# Antibody Fv mutations against a DUF1653 domain-containing protein

Target, a DUF1653 domain-containing protein from Betaproteobacteria: MNTTAKFQAGDQLIHLKSGGLYRVIGLGKIEANLEDVYVYEAMRNQTLWVRPKAEMEDGRFVRQIG

Starting Fv, numbered sequentially along each chain: VH: EVQLVESGGGLVRPGRSLRLSCTVSGFTFSDYYMSWVRQAPGKGLEWISFIKTKAEDYTKEYAASVKGRFTISRDDSKNIAYLQMNSLKTEDTAVYYCTRDSNYNSDYPDDIIIDVWGQGTTVTVSS VL: DIQMTQSPSSLSASVGDRVTITCRTSQDVHDDLAWYQQKPGKAPKLLIFDASKLETGVPSRFSGSGSGTVFTLTISSLQPEDFAAYYCQQDFRLPYTFGQGTRLEIK

The predicted pose of the binder on its target:
Amino acid sequence: MNTTAKFQAGDQLIHLKSGGLYRVIGLGKIEANLEDVYVYEAMRNQTLWVRPKAEMEDGRFVRQIG
Amino acid sequence: EVQLVESGGGLVRPGRSLRLSCTVSGFTFSDYYMSWVRQAPGKGLEWISFIKTKAEDYTKEYAASVKGRFTISRDDSKNIAYLQMNSLKTEDTAVYYCTRDSNYNSDYPDDIIIDVWGQGTTVTVSS
Amino acid sequence: DIQMTQSPSSLSASVGDRVTITCRTSQDVHDDLAWYQQKPGKAPKLLIFDASKLETGVPSRFSGSGSGTVFTLTISSLQPEDFAAYYCQQDFRLPYTFGQGTRLEIK
Repeated sequence: MNTTAKFQAGDQLIHLKSGGLYRVIGLGKIEANLEDVYVYEAMRNQTLWVRPKAEMEDGRFVRQIG
Repeated sequence: EVQLVESGGGLVRPGRSLRLSCTVSGFTFSDYYMSWVRQAPGKGLEWISFIKTKAEDYTKEYAASVKGRFTISRDDSKNIAYLQMNSLKTEDTAVYYCTRDSNYNSDYPDDIIIDVWGQGTTVTVSS
Repeated sequence: DIQMTQSPSSLSASVGDRVTITCRTSQDVHDDLAWYQQKPGKAPKLLIFDASKLETGVPSRFSGSGSGTVFTLTISSLQPEDFAAYYCQQDFRLPYTFGQGTRLEIK
């Protein structure tokens, strides 16, 4: 799973729609259906979010460089 | 019942400043992002800035064309959004609209939609 | 920045006609596309958001479709009040960008 993941735990991301900054906490699975997900937090207020892996990786988030 | 009313437009020479105001009513102003969008005469629309809510520390975003010259702000106690325009250029000539940016799910980062527009205020920058 | 190209730039049609306006984006914007109507001297009005969702109070003759890089706005039976300019807009990434507009005129 981690070797195929676009983002890794600790990565800082920019949400392109909002300009918001997020940090990847890690990857996981939804037990009921085995769907791969990311757990990530808003850096502004540490709110935790969970999003399907495919959606997280679809270009709406980019890794912050520099 | 939702109303956005812009004011402060006018004719100015290049290099000067103007401040636009957007007075709102009919909704809880402090819950919404607010944007400015402009339209040059006979041209299309250009988004230029938004400002987030207090919960997000009033963080701001700008289009490259205005960054460093324009400052968006808001006063939630007065229900007013502002656009301070410094170092005006002739290409800033436009009708300026304030807009409400609906966020149907404020905890979900993907739901920002420009849903309500004011009637606009005209800024003309010419020598 | 994401470039937005509308086609046609203008068209003439009669009341009752079905018309389709296309918006092409230079990058994948998923479903993050809105359509606005603007009448002369007036502010734009939101018609469609998220590619296909009809805004409250907008007549059902308006519909949107598409995803990714190609989107359409369809008016199934034109009414006199529909003669206006139409703009697409992406909100997938900052800066938000608009198409150049399509002017719909009475034939």

All structures and binding outcomes here are computational predictions, and none was measured.

## Step 1: VL 93

R to Y at VL position 93 was predicted to diminish binding sharply. This CDR-L3 arginine had packed against target L16, and with tyrosine the model could not place the antibody reliably. An aromatic ring may fit poorly there.

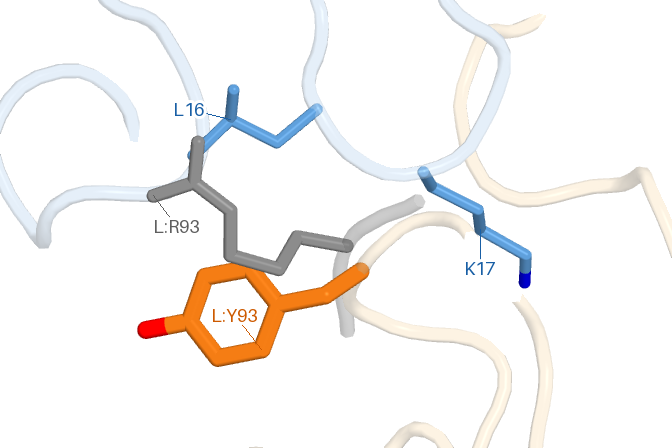
VL R93Y near target L16 and K17, with the old side chain gray, the new one orange and target residues blue. Here and below, any dashes link polar atoms that lie close in one sampled model; the discussion ignores those that don't recur across predictions.

## Step 2: VH 56 and VL 96

E to D at VH position 56, with Y to W at VL position 96, was predicted to boost binding, and both mutations entered the parent sequence. The shorter acid in CDR-H2 still lay against target R44 and now formed a salt bridge with it, while tryptophan kept tyrosine's hydrogen bond to the target K17 backbone. VH D110 also lost its salt bridge to target R51 and gained hydrogen bonds to target S18 and Y22. Neither mutation could be credited alone.

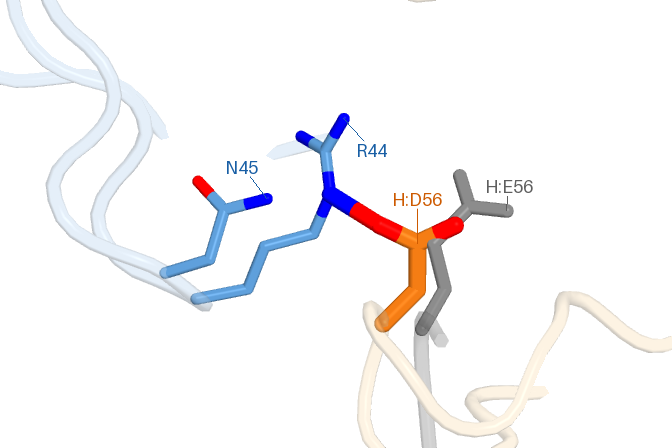
VH E56D with target R44 and N45.

## Step 3: VH 108 and 110

Y to F at VH position 108 and D to P at VH position 110 scored far below the parent sequence. In CDR-H3, Y108 had rested on target R51 and hydrogen-bonded to E55, while D110 had engaged target S18, Y22 and R44. Neither replacement could make those polar bonds, perhaps explaining why no convincing complex emerged.

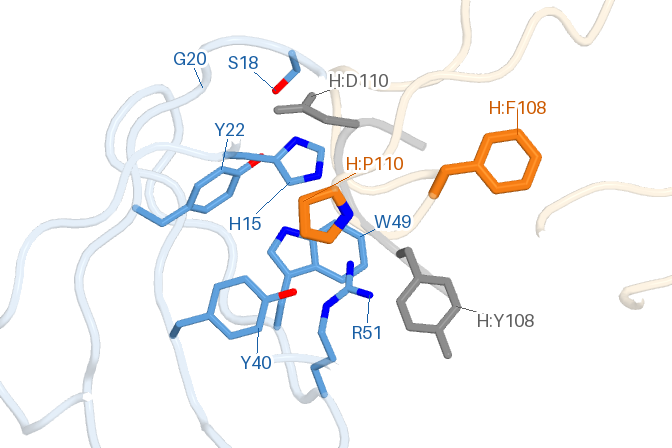
VH D110P and Y108F with target H15, S18, Y22, Y40, W49 and R51.

## Step 4: VH 110 and VL 94

With D to N at VH position 110 and L to F at VL position 94, the antibody was much less likely to bind, by the model. Its placement became uncertain. Asparagine lacked the charge to pair with target R44, and phenylalanine may have crowded the spot where leucine touched target K17 and S18 and made a backbone hydrogen bond with L16.

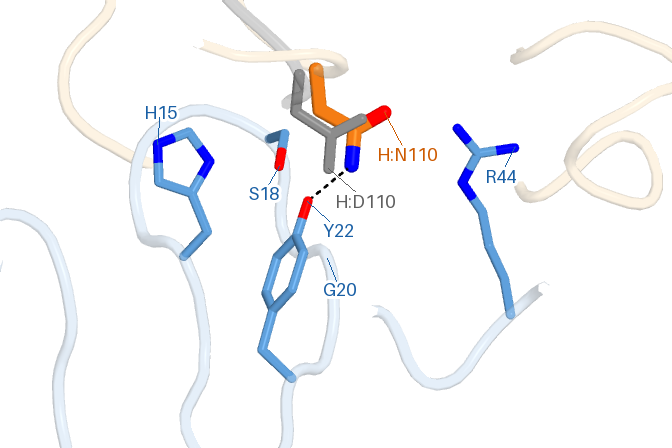
VH D110N with target H15, S18, Y22 and R44.

## Step 5: VH 50 and VL 32

F to S at VH position 50 plus D to N at VL position 32 was predicted to be very harmful. Serine removed the ring lying against target S18, and asparagine removed the CDR-L1 charge paired with target K17. Either loss could explain the absence of a dependable binding mode.

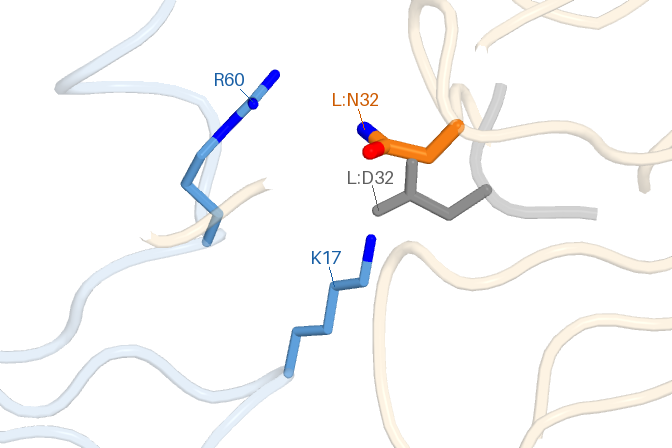
VL D32N with target K17 and R60.

## Step 6: VH 55 and 110

A to Q at VH position 55 and D to W at VH position 110 scored below the parent sequence. Glutamine, like alanine, only grazed target R44. Tryptophan packed against target H15, Y22, R44 and W49 and kept the Y22 hydrogen bond, but lost the S18 bond and the salt bridge. The added packing apparently did not make up for those losses.

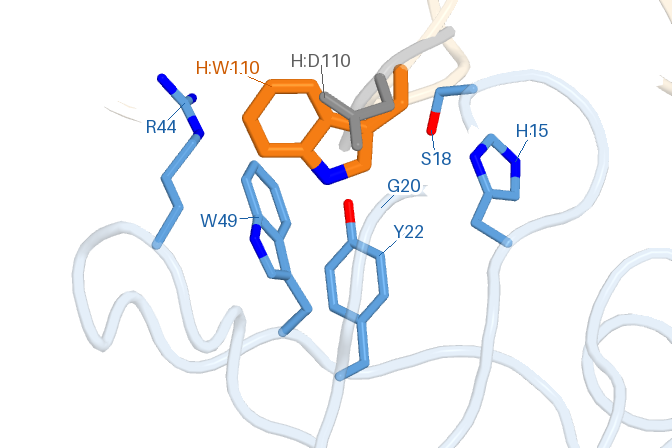
VH D110W with target H15, S18, Y22, R44 and W49.

## Step 7: VH 55 and VL 93

The variant with A to L at VH position 55 and R to I at VL position 93 was predicted to bind more weakly. Leucine merely brushed target R44, and isoleucine still met target L16. Changes in CDR-H3 may have mattered more: VH D107 gained hydrogen bonds, but Y108 and P109 lost packing on target R51 and W49, respectively, and D110 lost its bond to target S18.

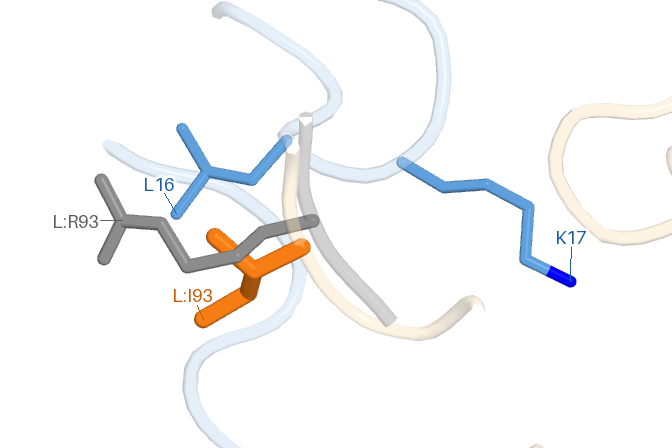
VL R93I with target L16 and K17.

## Step 8: VH 109 and VL 30

P to W at VH position 109, paired with H to Y at VL position 30, was predicted to diminish binding greatly. Proline had nestled against target Y22, Y40 and W49, and histidine had hydrogen-bonded to target D58. The model found no reliable arrangement, possibly because the larger rings did not fit.

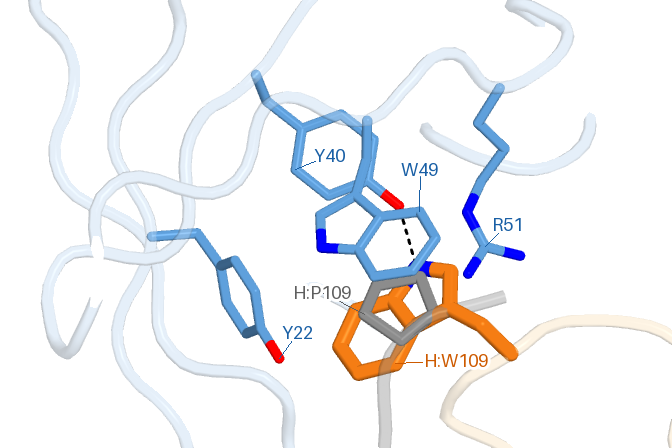
VH P109W with target Y22, Y40, W49 and R51.

## Step 9: VH 56 and VL 96

D to Q at VH position 56 and W to E at VL position 96 made binding far less likely, by the model. No trustworthy complex formed. Glutamine could not keep the salt bridge to target R44, and glutamate lacked the donor with which tryptophan had bonded to the target K17 backbone.

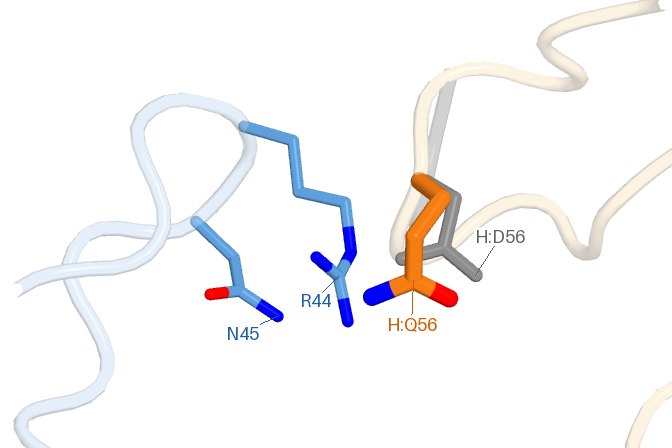
VH D56Q laid onto the earlier design's pose, with target R44 and N45.

## Step 10: VH 56 and 108

D to N at VH position 56 with Y to W at VH position 108 scored far below the parent sequence. Asparagine hardly reached target R44, and tryptophan lay on target W49 instead of R51 and E55. VH D110 also lost its salt bridge, so the loss of charge pairing at R44 was a plausible cause.

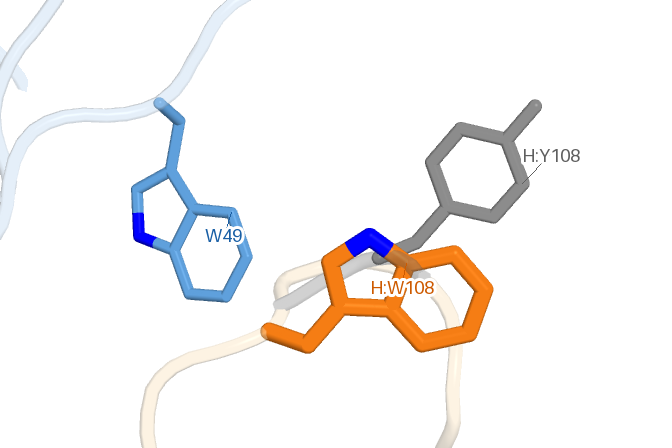
VH Y108W with target W49, the old binder laid onto the new pose.

## Step 11: VH 50 and 108

F to M at VH position 50 and Y to T at VH position 108 were together predicted to be very harmful. Methionine scarcely met target S18, and threonine gave up target R51 and E55 for a glancing contact with W49. VH D110 traded its bonds to target S18 and Y22 for one to H15, suggesting that the lost rings had helped seat the loop.

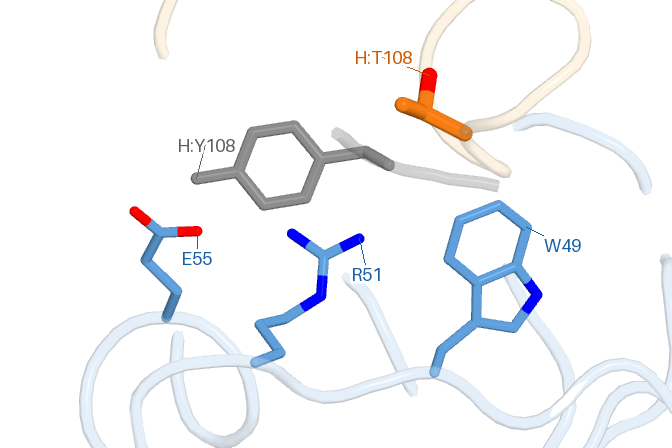
VH Y108T with target W49, R51 and E55.

## Step 12: VH 108 and VL 92

The design with Y to W at VH position 108 and F to L at VL position 92 was predicted to bind much more weakly. It had no well-defined placement. Tryptophan lacked the hydroxyl suited to target E55, while leucine may have covered target G59 and R60 less well than phenylalanine.

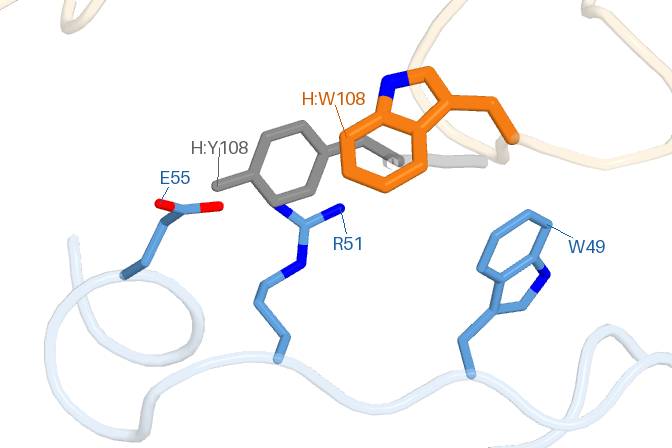
VH Y108W with target W49, R51 and E55.

## Step 13: VH 52

K to R at VH position 52 was predicted to boost binding greatly, and joined the parent sequence. This CDR-H2 arginine kept lysine's hydrogen bond to the target S18 backbone and packed against target R44 despite their like charges. Flat guanidinium groups can stack, and nearby VH D56 may have offset the repulsion. The VH A55 backbone and D56 also gained hydrogen bonds to target N45, and framework VH E61 reached target G19.

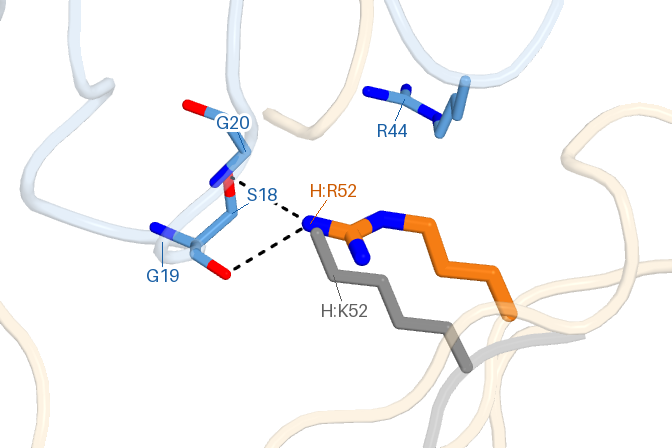
VH K52R with target S18, G19, G20 and R44.

## Step 14: VH 33

Y to D at VH position 33 scored far below the parent sequence. This CDR-H1 tyrosine had only skimmed target R44, and aspartate made no lasting contact. However, VH R52 lost its hold on target R44 and the S18 backbone, and VH D56 its bond to target N45, so the ring probably supported CDR-H2.

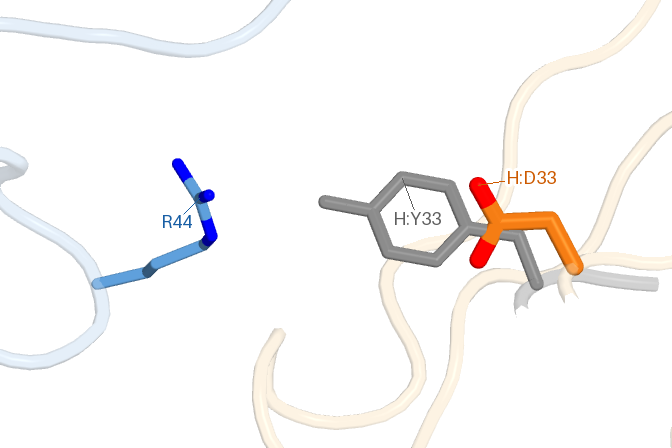
VH Y33D with target R44.

## Step 15: VL 30 and 93

With H to L at VL position 30 and R to E at VL position 93, the antibody was predicted to bind more tightly, and both were kept. Leucine lost histidine's hydrogen bond to target D58 and only grazed D58 and R60, while glutamate still packed on target L16. The contacts did not explain the gain, though added negative charge may have suited nearby target K17 and R60.

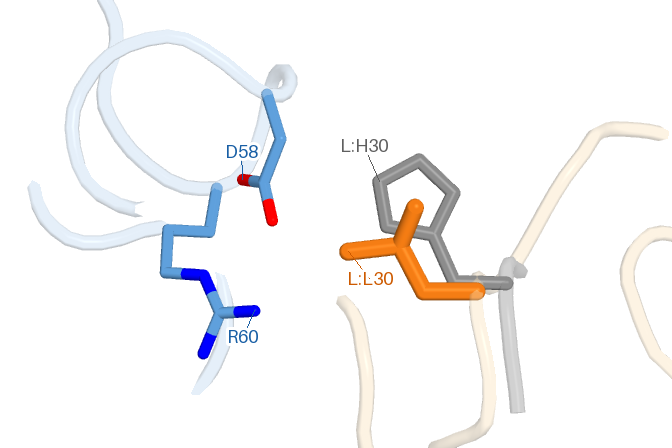
VL H30L with target D58 and R60.

## The best design and what the predictions favored

The best design carried VH R52 and D56 with VL L30, E93 and W96. It scored far above the starting Fv, with a confidently modelled interface.

Final sequence: VH: EVQLVESGGGLVRPGRSLRLSCTVSGFTFSDYYMSWVRQAPGKGLEWISFIRTKADDYTKEYAASVKGRFTISRDDSKNIAYLQMNSLKTEDTAVYYCTRDSNYNSDYPDDIIIDVWGQGTTVTVSS VL: DIQMTQSPSSLSASVGDRVTITCRTSQDVLDDLAWYQQKPGKAPKLLIFDASKLETGVPSRFSGSGSGTVFTLTISSLQPEDFAAYYCQQDFELPWTFGQGTRLEIK

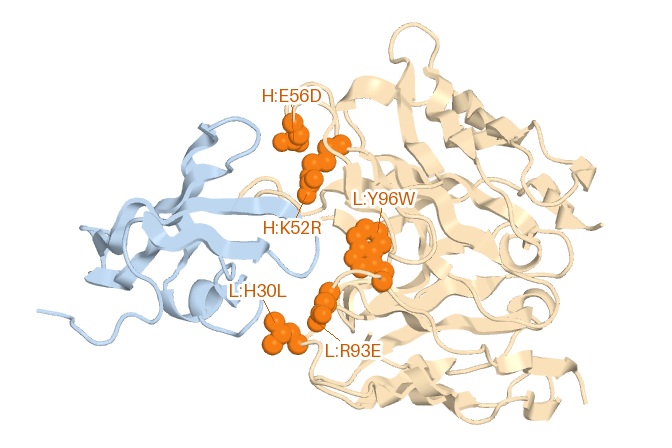
The whole final complex, with the target pale blue, the binder pale orange and side chains that differ from the start as orange spheres.

The predictions favored a close grip on the target's L16 to S18 loop. Acids at VL 32 and 91 paired with K17, VL W96 and the backbones of VL F92 and L94 hydrogen-bonded to the loop's main chain, and VH F50 covered S18. Around target R44, the model preferred aspartates at VH 56 and 110 and arginine at VH 52, apparently supported by VH Y33. Compact VH P109 suited the aromatic patch of target Y22, Y40 and W49, with VH Y108 against target R51.

The clearest changes to avoid were tyrosine at VL 93 and aspartate at VH 33, each tested alone. Variants that neutralized interface aspartates, replaced VH F50 or Y108, or enlarged VH 55, VH 109 or VL 94 also scored lower, though always with a second mutation that may have shared the blame.